# Reshaping a minibinder against a DUF2478 protein

Our target was a DUF2478 domain-containing protein from the Rhizobium/Agrobacterium group. The site was built mostly from helices and loops, with nonpolar side chains lying alongside acidic residues and exposed backbone.

Here is the target sequence: MRLGYINLTDGDELDKCLSQLVKLVEEAGMKPSGAIHAPYKGPNRSKCDMDLQILPDGPVFRISQNLGELATGCRLDSAALEAATTEAAARSDGASVLIVNKFGKHESEGRGFVSMIIDAMERAIPVVIGVNKLNLEAFLSFADGCAEILPADPNYIVNWVTAEAVH

We started from this 80-residue minibinder: MSKEEVRAILRENRAIAEAQLEAFENAEKKNQKIISTLQKMVAFLSEREGQLDTPEARKEALFILKLYNHELAAQIEAAQ

Folding the sequences together gives this model.
Amino acid sequence: MRLGYINLTDGDELDKCLSQLVKLVEEAGMKPSGAIHAPYKGPNRSKCDMDLQILPDGPVFRISQNLGELATGCRLDSAALEAATTEAAARSDGASVLIVNKFGKHESEGRGFVSMIIDAMERAIPVVIGVNKLNLEAFLSFADGCAEILPADPNYIVNWVTAEAVH
Amino acid sequence: MSKEEVRAILRENRAIAEAQLEAFENAEKKNQKIISTLQKMVAFLSEREGQLDTPEARKEALFILKLYNHELAAQIEAAQ
């Protein structure tokens, strides 16, 4: 059972770490699954844009809602997140690692990427998940003592992913 | 009744019927998600009942069951 998490307060550093991890996983000849935060920043972007790059080589999904120029907040688009996780699952056949960019509210409520995490656990596929400070308590409750903290070091994590699991 | 009055009645009823159709289509999609999750849970439980010889296997089975219940609870709530 291989559930690893990266606990970083800085979301940009987490995104960079996971993007590099995907690169190293692919260079090692492994197939990733899941999603990372997309690196592309196009014109006419809202401050609240949250884009998921589906792995491997999948489409990008906008999962944030733009509440208008005068709105004071941003919200996740639940339908878009569901579409993103459906696409990620469709591409997951033969994957050697599941990468989930962030454990968030949807996952804490039993939605989002939880279905893919279950499938990975049943198939003994390592899971690497990003966890920020705001969601750490909810993640630890979700993981119920079954998660292992990983350093924000892509080379360490690739080796952890390829290491023989301890039963 | 005038042409315009009949047209207004038909347009109103079409809007109502379209809304009801969408609601029932959405309910069916939600039920299919629950059925799919339950099918997976049944297969998982059936398989793991014969694989409980080590403490690690028992801990893993209970954790995966917790995750299934977590997902199922969310799906049931969304279907209400």

Nothing was measured in a lab: both the structures and the effect of each change were computed.

At the start, the binder met the target mainly through helix 3. Its F63, I64, L67 and Y68 covered a surface that included target M1, L3, I118, M121 and F142, while binder K33 and F44 reached in from helix 2.

## 1. E60T and A78E

With E60T and A78E, predicted binding moved upward from the starting design. On helix 3, binder T60 rested against target M1 as the glutamate had, while E78 only grazed target R111. Elsewhere, binder R48 gained a hydrogen bond to the target backbone at E122, and binder H70 lost one at E107. Neither change can take the credit alone, and both were carried forward as the running best.

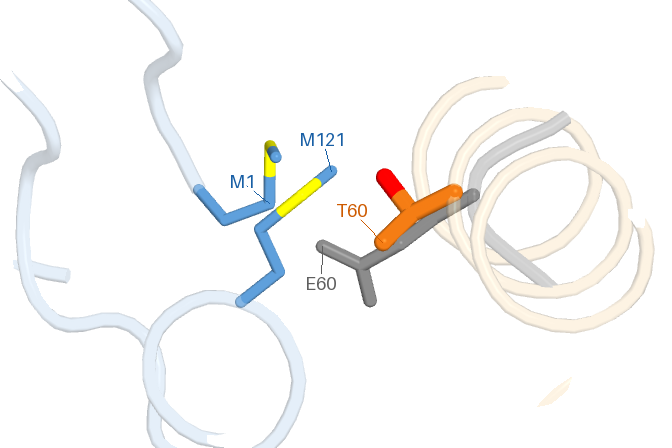
E60T is shown with the old side chain in gray, the new one in orange, and target M1 and M121 in blue. In every panel, a dashed line is a polar contact in that particular model; the discussion ignores those that don't recur across predictions.

## 2. I64K and E71Q

In the I64K and E71Q variant, the binder's modelled hold was weaker, so the running best stood. Binder K64 formed a salt bridge with target E122, but binder F44 and R48 lost their contacts with that residue. Q71 gave up the hydrogen bond to target S115, and binder K66 lost its salt bridge to target D144. The new charge pair apparently could not repay those losses.

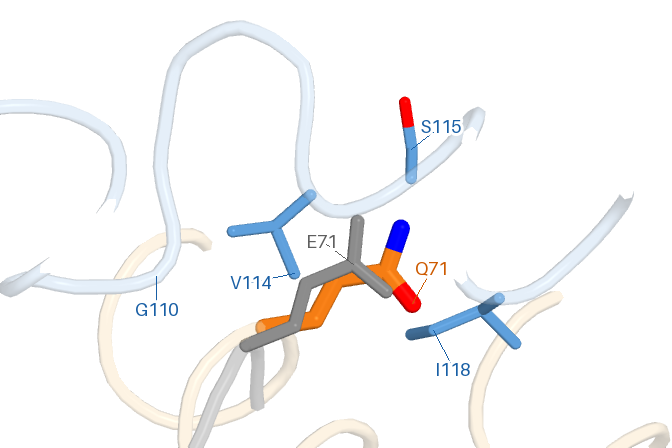
E71Q is shown with target G110, V114, S115 and I118.

## 3. F63I and E71G

Judged against the running best, the F63I and E71G variant had a far looser predicted hold and was dropped. It could not be placed reliably on the target, so we have only the old contacts to reason from. Binder F63 had nestled among target M1, L3, M121, A143 and C146, and E71 had met target S115 and I118. Shrinking both plausibly removed too much contact surface.

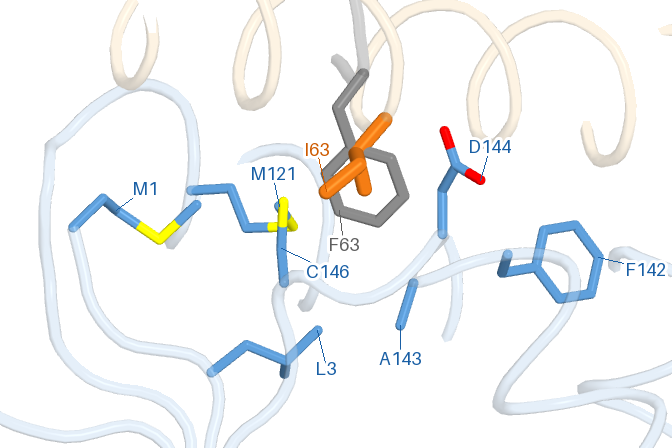
F63I is shown among target M1, L3, M121, F142, A143, D144 and C146.

## 4. Y68E and A74F

The Y68E and A74F variant was expected to bind far more weakly than the running best, and was set aside. Binder Y68 had hydrogen-bonded to target E122; glutamate instead brought a negative charge near that acid, probably repelling it. Binder F74 still touched target R111 but lost G110, and binder H70 came away from target F142. Either change could have contributed.

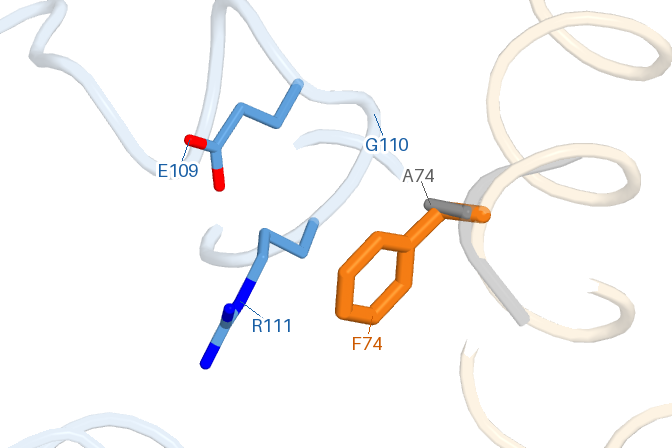
A74F is shown beside target E109, G110 and R111.

## 5. E56D

After E56D, computed binding moved sharply downward from the running best, and the change was discarded. Binder E56 had only brushed target M1 and H167, and aspartate is the same charge on a shorter side chain. Yet no dependable bound arrangement emerged. The contacts do not explain so large a fall.

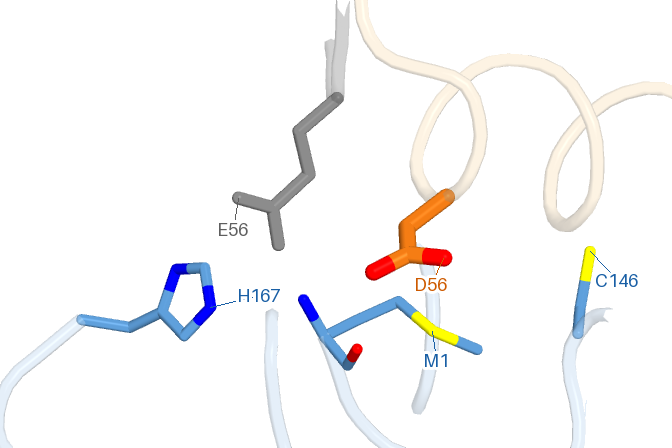
E56D is shown with target M1, C146 and H167, the variant laid onto the earlier design's pose.

## 6. F63K

In the F63K variant, the predicted hold was far weaker, leaving the running best in place. This round isolated binder position 63, and that alone made the binder's placement uncertain. Lysine would put a flexible, charged chain where a ring had lain against target M1, L3 and M121, presumably a poor match for such nonpolar neighbours.

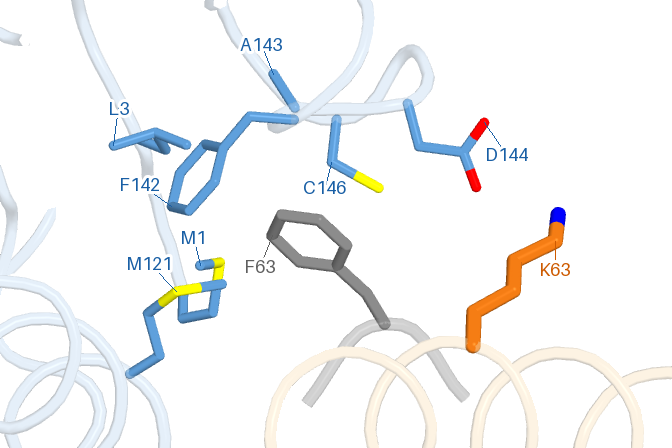
F63K is laid onto the earlier design's pose, with target M1, L3, M121, F142, A143, D144 and C146.

## 7. A74G

Judged against the running best, the modelled hold of A74G was neither clearly firmer nor looser, so alanine stayed. Binder A74 had sat against target G110 and R111, with a backbone hydrogen bond to the latter; glycine merely skimmed target E109 and R111. Meanwhile, binder H70 picked up contacts with target E107, S108 and V114, which may have compensated.

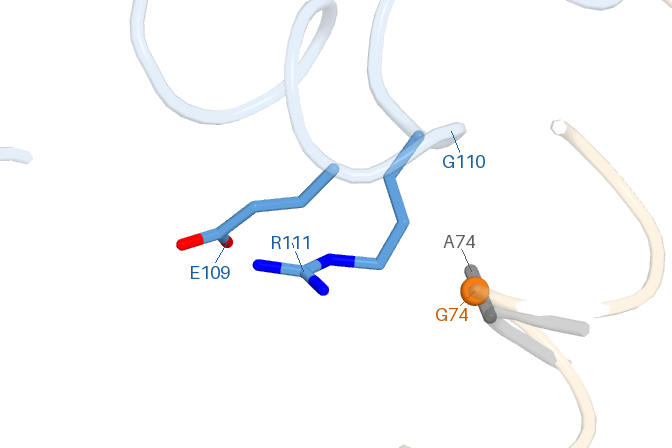
A74G is shown with target E109, G110 and R111.

## 8. F63Y and A74M

The F63Y and A74M variant was expected to bind much more weakly than the running best, and was not kept. It yielded no trustworthy complex. Tyrosine's hydroxyl may have been unwelcome near target L3 and M121, or methionine may have crowded the target loop at G110 and R111. This round could not separate the two.

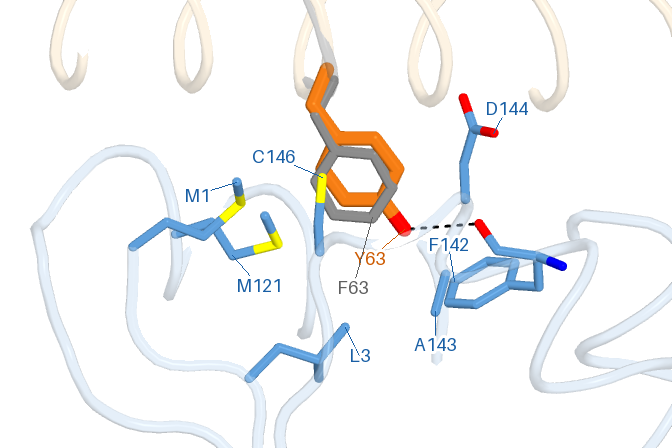
F63Y is shown among target M1, L3, M121, F142, A143, D144 and C146.

## 9. R48K and K66N

With R48K and K66N, predicted binding fell far below the running best, and both were dropped. Binder K48 kept the positive charge but not arginine's hydrogen bond to the backbone of target E122. Binder K66 had bonded to the backbone of target S141 and paired with D144, whereas the shorter, neutral asparagine only grazed F142. Binder F63 and H70 also shed contacts, suggesting that the disruption spread along helix 3.

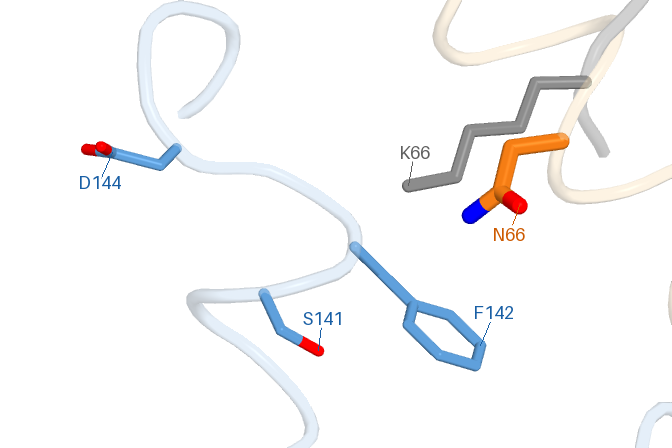
K66N is shown beside target S141, F142 and D144.

## 10. K33R

In the K33R variant, the computed hold was essentially unchanged, and the running best kept its lysine. From binder helix 2, either side chain formed a salt bridge with target E82, so the two positive residues seemed interchangeable here.

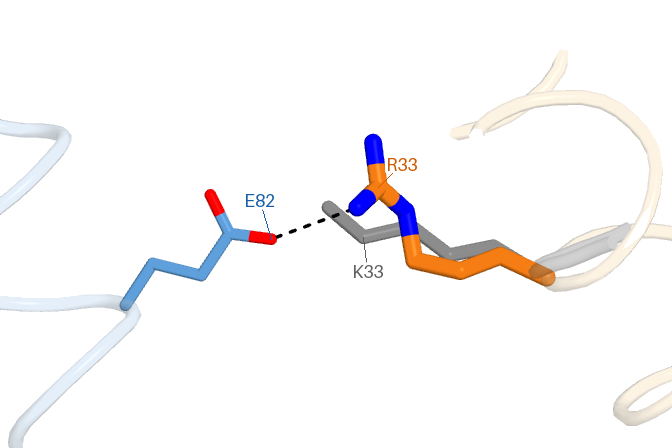
K33R is shown with target E82.

## 11. T60D and F63Q

Compared with the running best, the T60D and F63Q variant had a far looser predicted hold and went no further. Binder D60 still touched target M1. Q63 hydrogen-bonded to the target backbone at F142 and A143 but left L3 and M121. Binder K40 gained a salt bridge to target D119, while binder K59 and K66 lost some packing. The new polar links probably could not replace the ring's nonpolar contact, though D60 may share the blame.

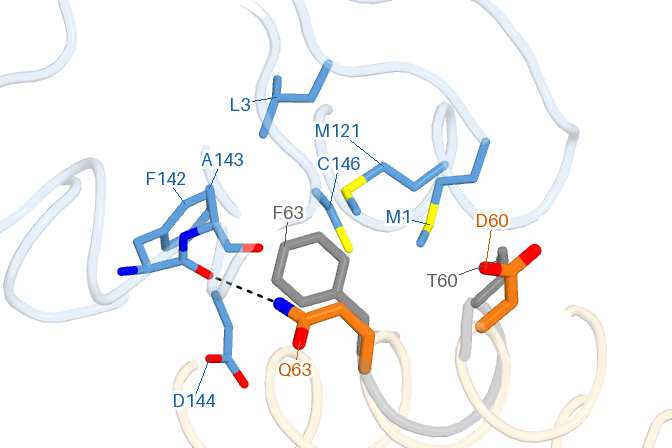
F63Q and T60D are shown with target M1, L3, M121, F142, A143, D144 and C146.

## 12. F44Y and I64Y

The F44Y and I64Y variant was predicted to bind far more weakly than the running best, and was discarded. Binder F44 and I64 had both leaned on target E122 from different helices, with I64 also meeting target M121. Adding bulk from both sides may have crowded that spot, but the variant's position was too uncertain to tell.

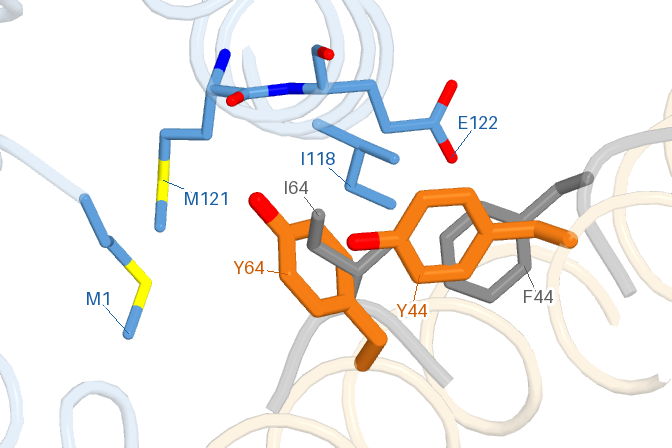
I64Y and F44Y are shown with target M1, I118, M121 and E122.

## 13. A8K and H70L

After A8K and H70L, modelled binding moved upward, and both joined the running best. Binder position 8, on helix 1, made no lasting contact with the target before or after. Binder L70 gave up histidine's hydrogen bonds to the target backbone at S108 and G110 but stayed against E109, G110 and F142. Binder K59 also gained a hydrogen bond to the backbone of target G145. Leucine may have suited the neighbouring aromatic ring, although neither change was tested alone.

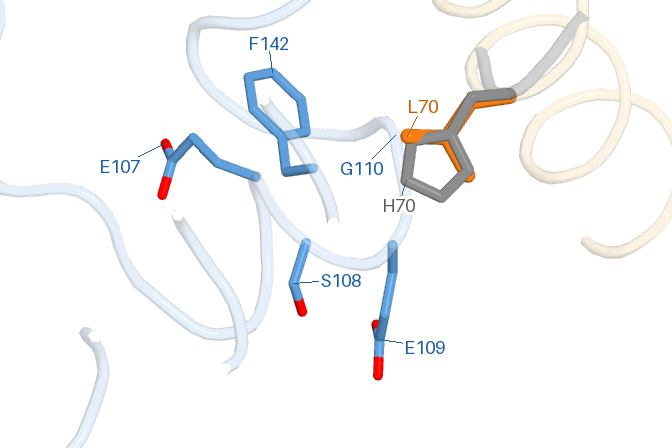
H70L is shown with target E107, S108, E109, G110 and F142.

## 14. V42I

In the V42I variant, the predicted hold was far stronger, and it became the running best. Neither valine nor isoleucine at this position on binder helix 2 consistently touched the target, so the contacts leave the gain unexplained. The extra carbon might have improved the binder's internal packing, or isoleucine's greater comfort in helices might have steadied the fold.

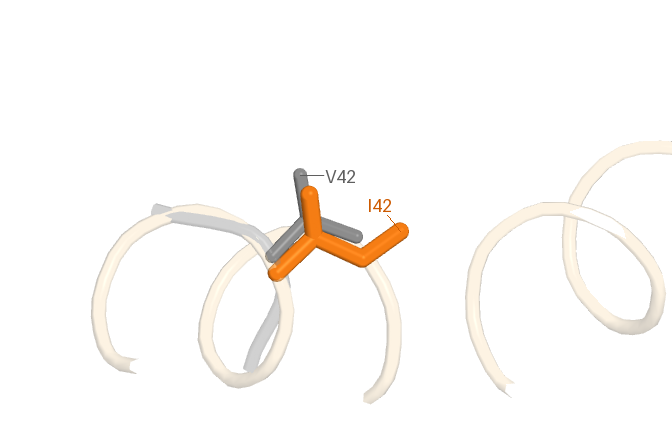
V42I is shown with no target residue close enough to be drawn.

## 15. I64L

Judged against the running best, the computed hold of I64L was about as firm, so isoleucine remained. Binder L64 kept the contacts with target M121 and E122 and also reached I118. That added contact brought no evident benefit, and the position appeared to accept either branched, nonpolar shape.

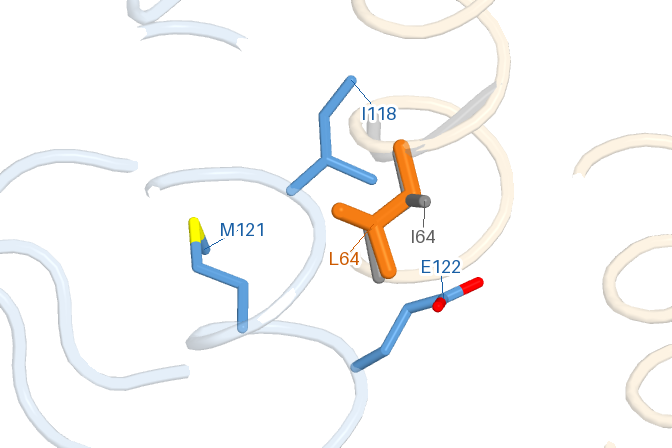
I64L is shown beside target I118, M121 and E122.

## What this target wants from a binder

The overall best design came from round 14 and carried A8K, V42I, E60T, H70L and A78E. It was predicted to bind far better than the start, with a confidently modelled interface.

Here is its sequence: MSKEEVRKILRENRAIAEAQLEAFENAEKKNQKIISTLQKMIAFLSEREGQLDTPEARKTALFILKLYNLELAAQIEEAQ

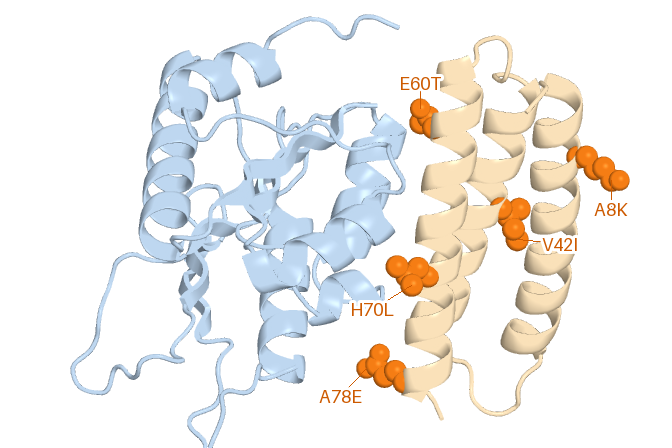
The whole final complex is shown with the target in pale blue, the binder in pale orange, and the side chains that differ from the start as orange spheres.

So what should you take away? The predictions favored a nonpolar face on binder helix 3, centred on phenylalanine at 63 against target M1, L3 and M121. Every variant replacing it fared far worse, although only lysine was tried alone. Nearby, they favored isoleucine or leucine at 64 and a small residue at 74. Leucine at 70 belonged to a favorable pair, and binder L67, never varied, covered target I118 and F142.

Around that face, the favored designs matched the target's polar groups: binder K66 with target D144, binder R48 and Y68 with target E122, binder E71 with target S115, and lysine or arginine at binder 33 with target E82. Most of that evidence came from paired changes. Single changes favored isoleucine at binder 42 and glutamate over aspartate at 56, for reasons the contacts did not reveal.

Finally, the predictions argued against charged or polar replacements for F63 and, more tentatively, against an acid at 68, bulk at 74, a short neutral residue at 66, or tyrosines at both 44 and 64. They favored preserving the nonpolar fit over trading it for extra salt bridges and hydrogen bonds.